Scientist: The target is adenosine deaminase RL5, from an unknown prokaryote: MIELEKLDFAKSVEGVEAFSTTRGQVDGRNAYSGVNLCDYVGDDALRVLDARLTLAMQLGVDLDDLVMPRQTHSCRVAVIDERFRALDIDEQEAALEGVDALVTRLQGIVIGVNTADCVPIVLVDSQAGIVAVSHAGWRGTVGRIAKAVVEEMCRQGATVDRIQAAMGPSICQDCFEVGDEVVEAFKKAHFNLNDIVVRNPATGKAHIDLRAANRAVLVAAGVPAANIVESQHCSRCEHTSFFSARRLGINSGRTFTGIYRK

The starting design is a 79-residue minibinder: DIDESFDMLADIIARAIAYARERTGIDLDTAGLFERLQRMSFDEIQAFLDENEDDFSPRALHHLRRNLDKIEEEDRRRR

Folding the sequences together gives this model.
Amino acid sequence: MIELEKLDFAKSVEGVEAFSTTRGQVDGRNAYSGVNLCDYVGDDALRVLDARLTLAMQLGVDLDDLVMPRQTHSCRVAVIDERFRALDIDEQEAALEGVDALVTRLQGIVIGVNTADCVPIVLVDSQAGIVAVSHAGWRGTVGRIAKAVVEEMCRQGATVDRIQAAMGPSICQDCFEVGDEVVEAFKKAHFNLNDIVVRNPATGKAHIDLRAANRAVLVAAGVPAANIVESQHCSRCEHTSFFSARRLGINSGRTFTGIYRK
Amino acid sequence: DIDESFDMLADIIARAIAYARERTGIDLDTAGLFERLQRMSFDEIQAFLDENEDDFSPRALHHLRRNLDKIEEEDRRRR
Repeated sequence: MIELEKLDFAKSVEGVEAFSTTRGQVDGRNAYSGVNLCDYVGDDALRVLDARLTLAMQLGVDLDDLVMPRQTHSCRVAVIDERFRALDIDEQEAALEGVDALVTRLQGIVIGVNTADCVPIVLVDSQAGIVAVSHAGWRGTVGRIAKAVVEEMCRQGATVDRIQAAMGPSICQDCFEVGDEVVEAFKKAHFNLNDIVVRNPATGKAHIDLRAANRAVLVAAGVPAANIVESQHCSRCEHTSFFSARRLGINSGRTFTGIYRK
Repeated sequence: DIDESFDMLADIIARAIAYARERTGIDLDTAGLFERLQRMSFDEIQAFLDENEDDFSPRALHHLRRNLDKIEEEDRRRR
């Protein structure tokens, strides 16, 4: 049984479930210890398959119904529809390569992303029957992947005023120390630095609030501010419950954040 | 450890088939199947997957076959 962190939207949503995995039992033997669904970060392939099967059984879906991309910190969005489902395995894998957000109208299909500190965002328009998930590291945030996913939802029939978004466990501002080149990237992309950057007076280093930055992207895209919920969990501070690449290294497991229509 | 990997693969196969059949109303002795699979050779596991192909989703079967090949390759390297 995988312990799941439920992700609640600002307004109650019938027939949709959103969650992030927790690590569960951590034995300390390696940075992959606990529940890891990501098969491209160096973990043992059977441990990944075991975790995926366990989650699928717990959610009442097939392994084929658990869809996640091979993320590259891009701004690419893929639609998971009947055409995608008709592709053979190799074609599906190609369609998911370099993708960092997914949108679907399908019922019974769990779409999700894998993170360790980056911001996972789940989105729903329950009236239109559309769900989405996005992976927003600082590059994807600067590139406004959150806007790209909102736009794709609307192409699929969503109405932006109805979209609700929830962010899963991710690195907090206090922990997300960055170099000035990252701050410059946000500045060049026209983010309001006063809203998202503070400097630690002891180190002179900038700390960026990725959640606030993604909130700003969602609001600018037309999502009502009242419809956006941020996580209360810092992945770095709570690295025994959620994976953190900043704390554990890039050779570590990932937290899976998923959403599906029942 | 190759033995641990083989046992984990056997357990995954047993649970995957049991889950698939449970969803069609068939109750399978999962523990008994796991014990049988544990005693199989690599060739016997491959034959089992081929004979029971319809019980697996295409993605599950793909990953099971790939992992079986990897374990077998690792076993050859360590001999």

Where do they meet?

Colleague: The structures and outcomes here are computer predictions, not measurements. Binder helix 1 lies along a target helix bearing Leu46, Leu49, Asp50, Leu53 and Met57. Binder helix 4 shares the first two leucines and reaches the target's Leu63, Asp64, Ile89 and Gln92.

Scientist: What comes of changing the binder's alanine 20 to tyrosine and threonine 24 to arginine?

Colleague: Predicted binding is stronger, and this variant becomes the parent for further swaps. Neither old residue holds a lasting contact. Now Arg24 forms a salt bridge with target Asp62, which Tyr20 grazes. Longer side chains may help reach this acidic loop, though neither swap can be credited alone.

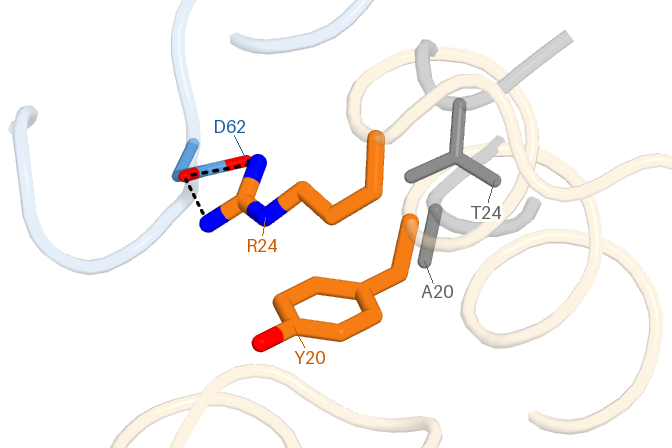
Alanine 20 to tyrosine and threonine 24 to arginine beside target Asp62, with old side chains gray, new ones orange and target residues blue. Here and below, any dashes link polar atoms that lie close in one sampled model; the discussion ignores those that don't recur across predictions.

Scientist: And isoleucine 12 to tyrosine, serine 57 to lysine and leucine 64 to tryptophan?

Colleague: That scores far below the parent. Binder Ile12 normally rests against target Leu49 and Asp50, binder Leu64 brushes the same leucine, and binder Ser57 hydrogen-bonds to target Asp64. The variant cannot be placed reliably, so crowding by the large rings is only a guess.

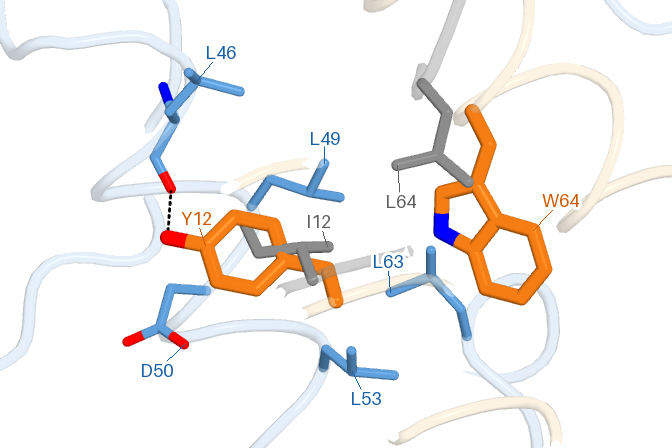
Isoleucine 12 to tyrosine and leucine 64 to tryptophan near target Leu46, Leu49, Asp50 and Leu53.

Scientist: How about arginine 59 to glutamine with histidine 63 to asparagine?

Colleague: Predicted binding is about the same, so the parent stays. Binder Gln59 gives up target Ile89 and Gln92, but still lies against Leu63 and Asp64 and bonds to the latter through its own backbone. Binder Asn63 meets target Leu49 as the histidine does. These retained contacts may suffice.

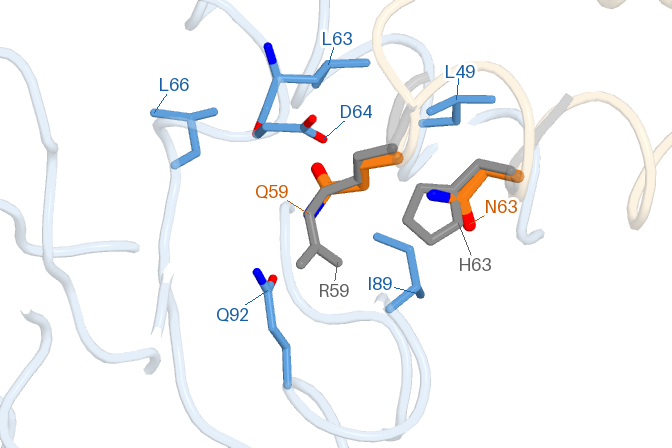
Arginine 59 to glutamine and histidine 63 to asparagine with target Leu49, Leu63, Asp64, Ile89 and Gln92.

Scientist: Arginine 21 to asparagine and arginine 24 to asparagine?

Colleague: The variant scores roughly level and is not kept. Position 21 has no stable target contact either way. Asn24 loses the salt bridge to target Asp62, which suggests that this particular bridge contributes little.

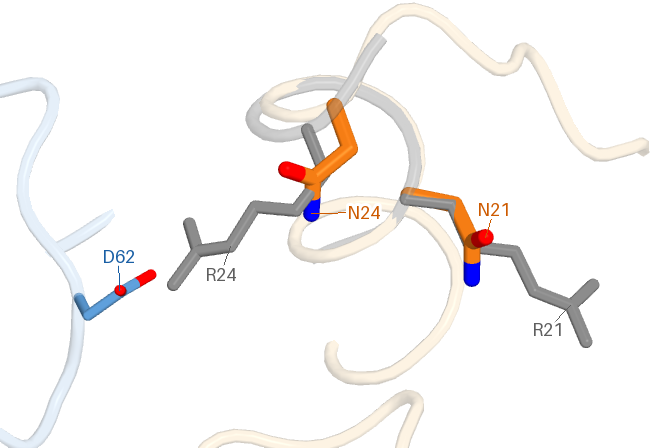
Arginine 21 to asparagine and arginine 24 to asparagine, shown with target Asp62.

Scientist: What about methionine 8 to tyrosine, tyrosine 19 to alanine and proline 58 to arginine?

Colleague: This scores above the parent and replaces it. Binder Tyr8 keeps methionine's packing against target Leu46, Arg47 and Asp50 and adds a hydrogen bond to the aspartate. Binder Ala19 retains target Met57 but lets go of Val61.

Where proline only skims target Asp64, binder Arg58 bonds to it through its backbone, plausibly using the amide hydrogen that proline lacks. It also touches target Ile89 and bonds to the backbones of Arg85 and Leu87. The gain could come from several of these changes.

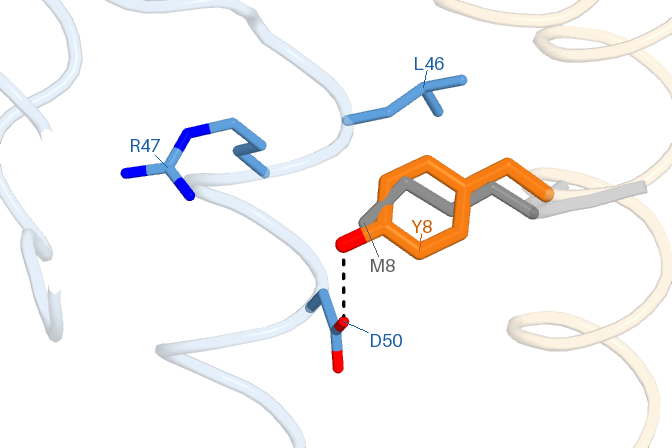
Methionine 8 to tyrosine beside target Leu46, Arg47 and Asp50.

Scientist: Suppose we take alanine 16 to arginine, arginine 23 to alanine and arginine 59 to phenylalanine?

Colleague: Predicted binding is weaker. Binder Arg16 adds a bond to the backbone of target Leu53, but Ala23 abandons target Gly60, Val61 and the Asp62 salt bridge. Binder Phe59 still packs, yet its ring cannot supply arginine's hydrogen bonds to the target's loop backbone and Gln92. Those polar losses probably outweigh the gain.

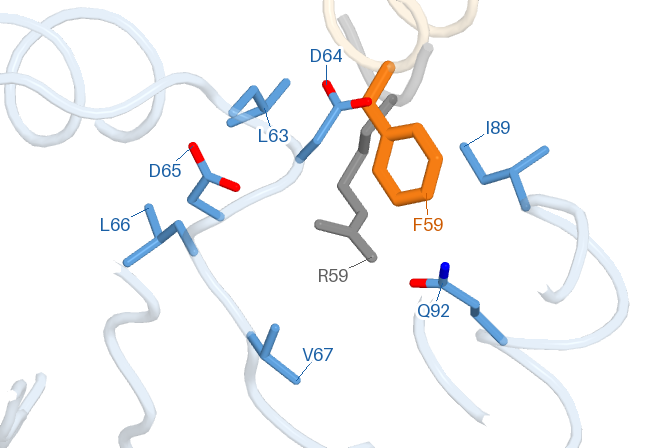
Arginine 59 to phenylalanine among target Leu63, Asp64, Ile89 and Gln92.

Scientist: And arginine 59 to asparagine, arginine 66 to threonine and lysine 70 to arginine?

Colleague: There is little change in predicted binding, and the parent stands. Binder Asn59 keeps the packing against target Leu63 and Asp64, along with its own backbone bond. Binder Thr66 loses salt bridges to target Asp90 and Glu93, while position 70 remains marginal. Those bridges look dispensable.

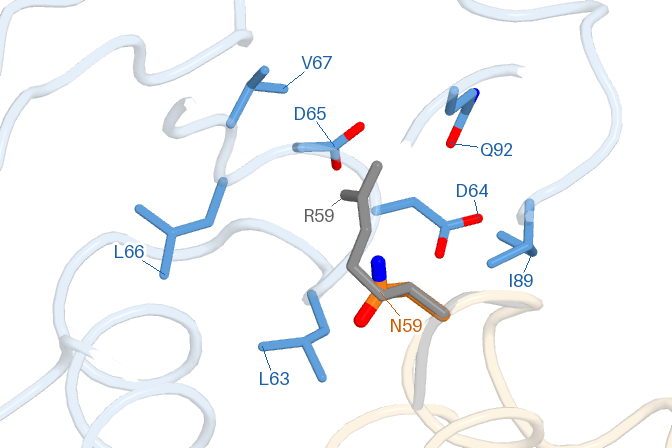
Arginine 59 to asparagine near target Leu63, Asp64, Ile89 and Gln92.

Scientist: How does arginine 23 to lysine fare, with serine 57 to isoleucine and arginine 59 to methionine?

Colleague: Predicted binding is much weaker, with no trustworthy arrangement of the complex. In the parent, all three positions touch the target loop between Gly60 and Asp64. Lysine preserves charge, but the other swaps put greasy side chains by an acidic surface, a possible mismatch.

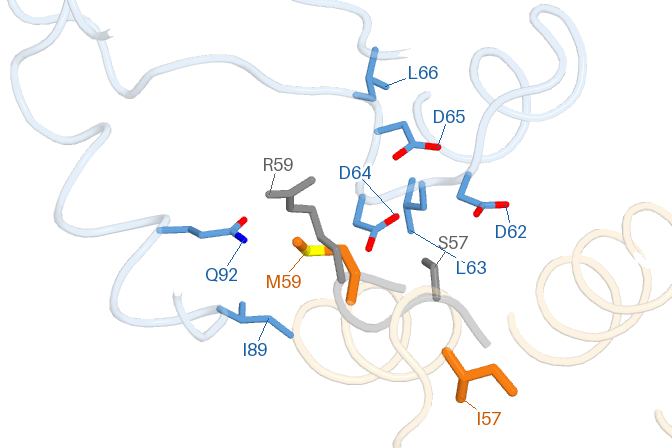
Arginine 59 to methionine and serine 57 to isoleucine by target Asp62, Leu63 and Asp64.

Scientist: What of isoleucine 2 to valine, arginine 21 to leucine and arginine 59 to glutamine?

Colleague: It scores above the parent, so all three swaps carry forward. Binder Gln59 loses arginine's bonds to the target backbone, but keeps its own backbone bond to target Asp64 and the Gln92 hydrogen bond, and picks up Ile89. Positions 2 and 21 stay off the interface. Since glutamine also appears in an earlier, level-scoring variant, the contacts do not clearly explain the gain.

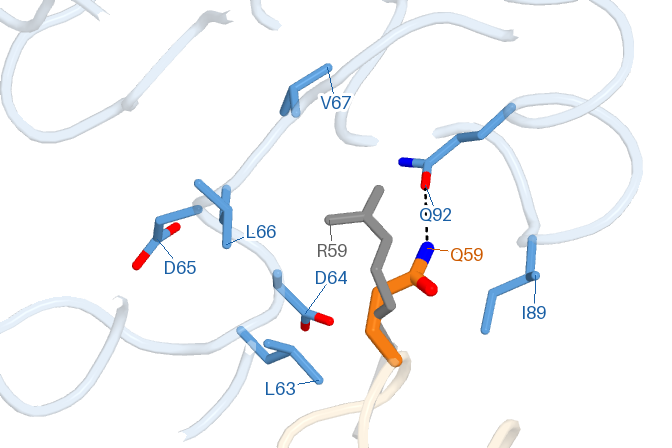
Arginine 59 to glutamine amid target Leu63, Asp64, Ile89 and Gln92.

Scientist: Tyrosine 8 to methionine, together with alanine 60 to tyrosine?

Colleague: The variant falls far below the parent. Binder Met8 keeps its packing but loses the hydrogen bond to target Asp50. Binder Tyr60 presses against target Leu49, Leu53 and Leu63, where alanine just reaches Leu63. Meanwhile, binder Leu9 and Leu64 lose their contacts, so the ring may wedge the surfaces apart, though its effect is not isolated.

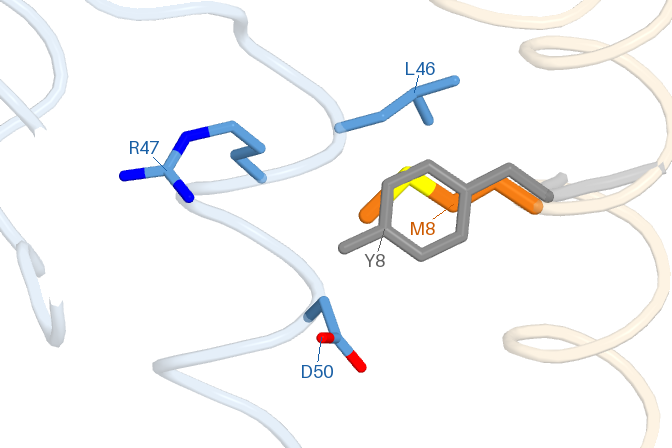
Tyrosine 8 to methionine next to target Leu46, Arg47 and Asp50.

Scientist: What happens with asparagine 67 to histidine and isoleucine 71 to alanine?

Colleague: Weaker binding is predicted. Binder His67 still meets target Leu46, while Ala71 loses a faint touch there. Contacts also shift elsewhere, with binder Ala16 leaving target Leu53, but no clear cause emerges.

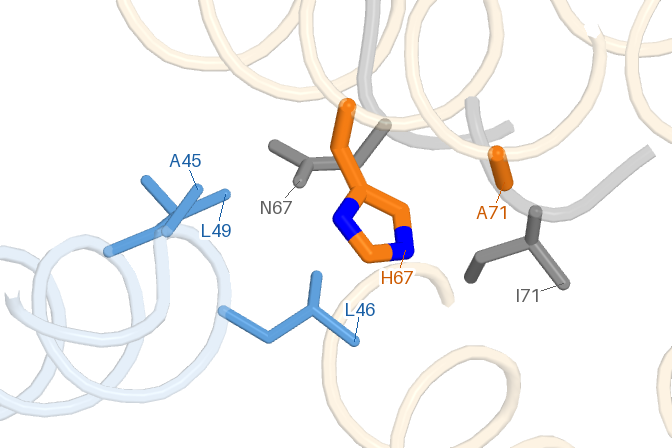
Asparagine 67 to histidine and isoleucine 71 to alanine near target Ala45, Leu46 and Leu49.

Scientist: And arginine 23 to glutamine, leucine 64 to aspartate and asparagine 67 to glycine?

Colleague: That scores far below the parent and yields no dependable placement. The original residues engage target Asp62, Leu49 and Leu46, respectively. Glutamine cannot form a salt bridge, aspartate brings charge to a hydrophobic patch, and glycine tends to loosen helices. Any of these could contribute.

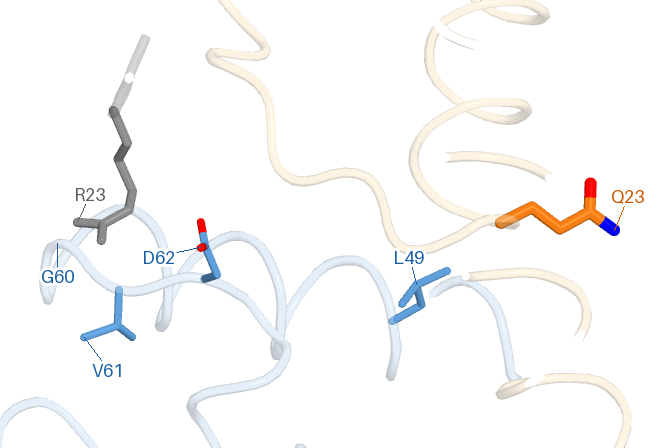
Arginine 23 to glutamine, overlaid on the parent's pose, with target Gly60, Val61 and Asp62.

Scientist: How about tyrosine 20 to alanine and arginine 23 to tyrosine?

Colleague: Predicted binding is far weaker. Binder Ala20 no longer reaches target Asp62. Binder Tyr23 keeps target Val61 but loses the Gly60 backbone bond and the Asp62 salt bridge, and binder Arg24's bridge goes too. Releasing this loop so broadly seems much costlier than losing Arg24's bridge alone.

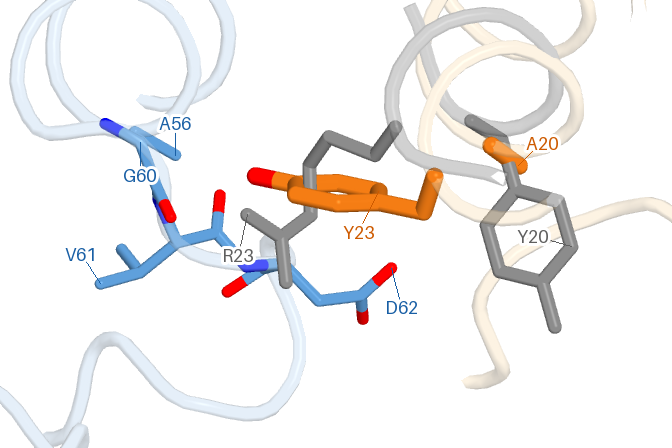
Tyrosine 20 to alanine and arginine 23 to tyrosine beside target Gly60, Val61 and Asp62.

Scientist: And tyrosine 8 to tryptophan with arginine 15 to alanine?

Colleague: The variant scores far below the parent, and its position on the target is uncertain. In the parent, Tyr8 hydrogen-bonds to target Asp50 and Arg15 pairs with its charge. Removing both the hydroxyl and the positive charge may leave that aspartate poorly partnered.

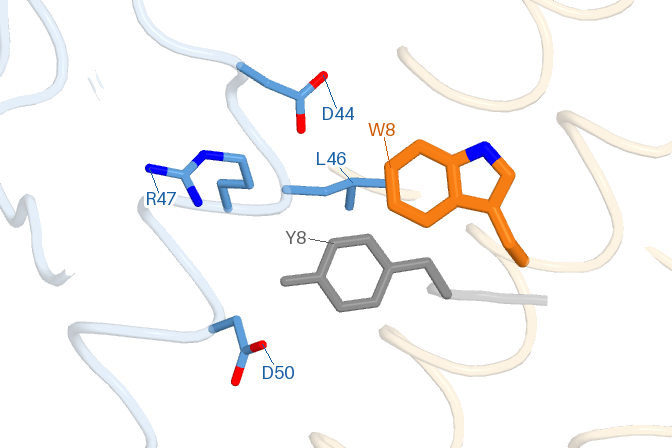
Tyrosine 8 to tryptophan, overlaid on the parent's pose, with target Leu46, Arg47 and Asp50.

Scientist: Which design comes out best overall?

Colleague: The current parent, which scores far above the start and has a confidently predicted interface. It carries Val2, Tyr8, Ala19, Tyr20, Leu21, Arg24, Arg58 and Gln59: DVDESFDYLADIIARAIAAYLERRGIDLDTAGLFERLQRMSFDEIQAFLDENEDDFSRQALHHLRRNLDKIEEEDRRRR

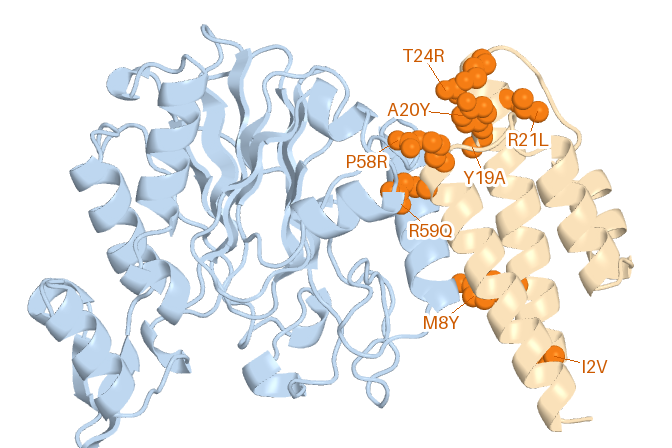
The final complex, with the target pale blue, the binder pale orange and side chains differing from the start as orange spheres.

Scientist: So what does this target want from a binder?

Colleague: The swaps come in groups, so individual roles are inferred. The predictions favor moderate hydrophobic side chains at binder positions 9, 12 and 64 against target Leu46 and Leu49, with small alanines at binder positions 16 and 60.

Around that patch, they favor polar partners: Tyr8 and Arg15 for target Asp50, and Arg23, supported by Tyr20, for the target's Asp62 loop. Binder positions 58 and 59 should offer backbone bonds to target Asp64, with arginine at 58 and a polar side chain such as glutamine at 59.

They disfavor combinations that put bulky rings at binder positions 12, 60 or 64, a negative charge at 64 or greasy residues at 57 and 59, and those that replace Arg15 or Arg23.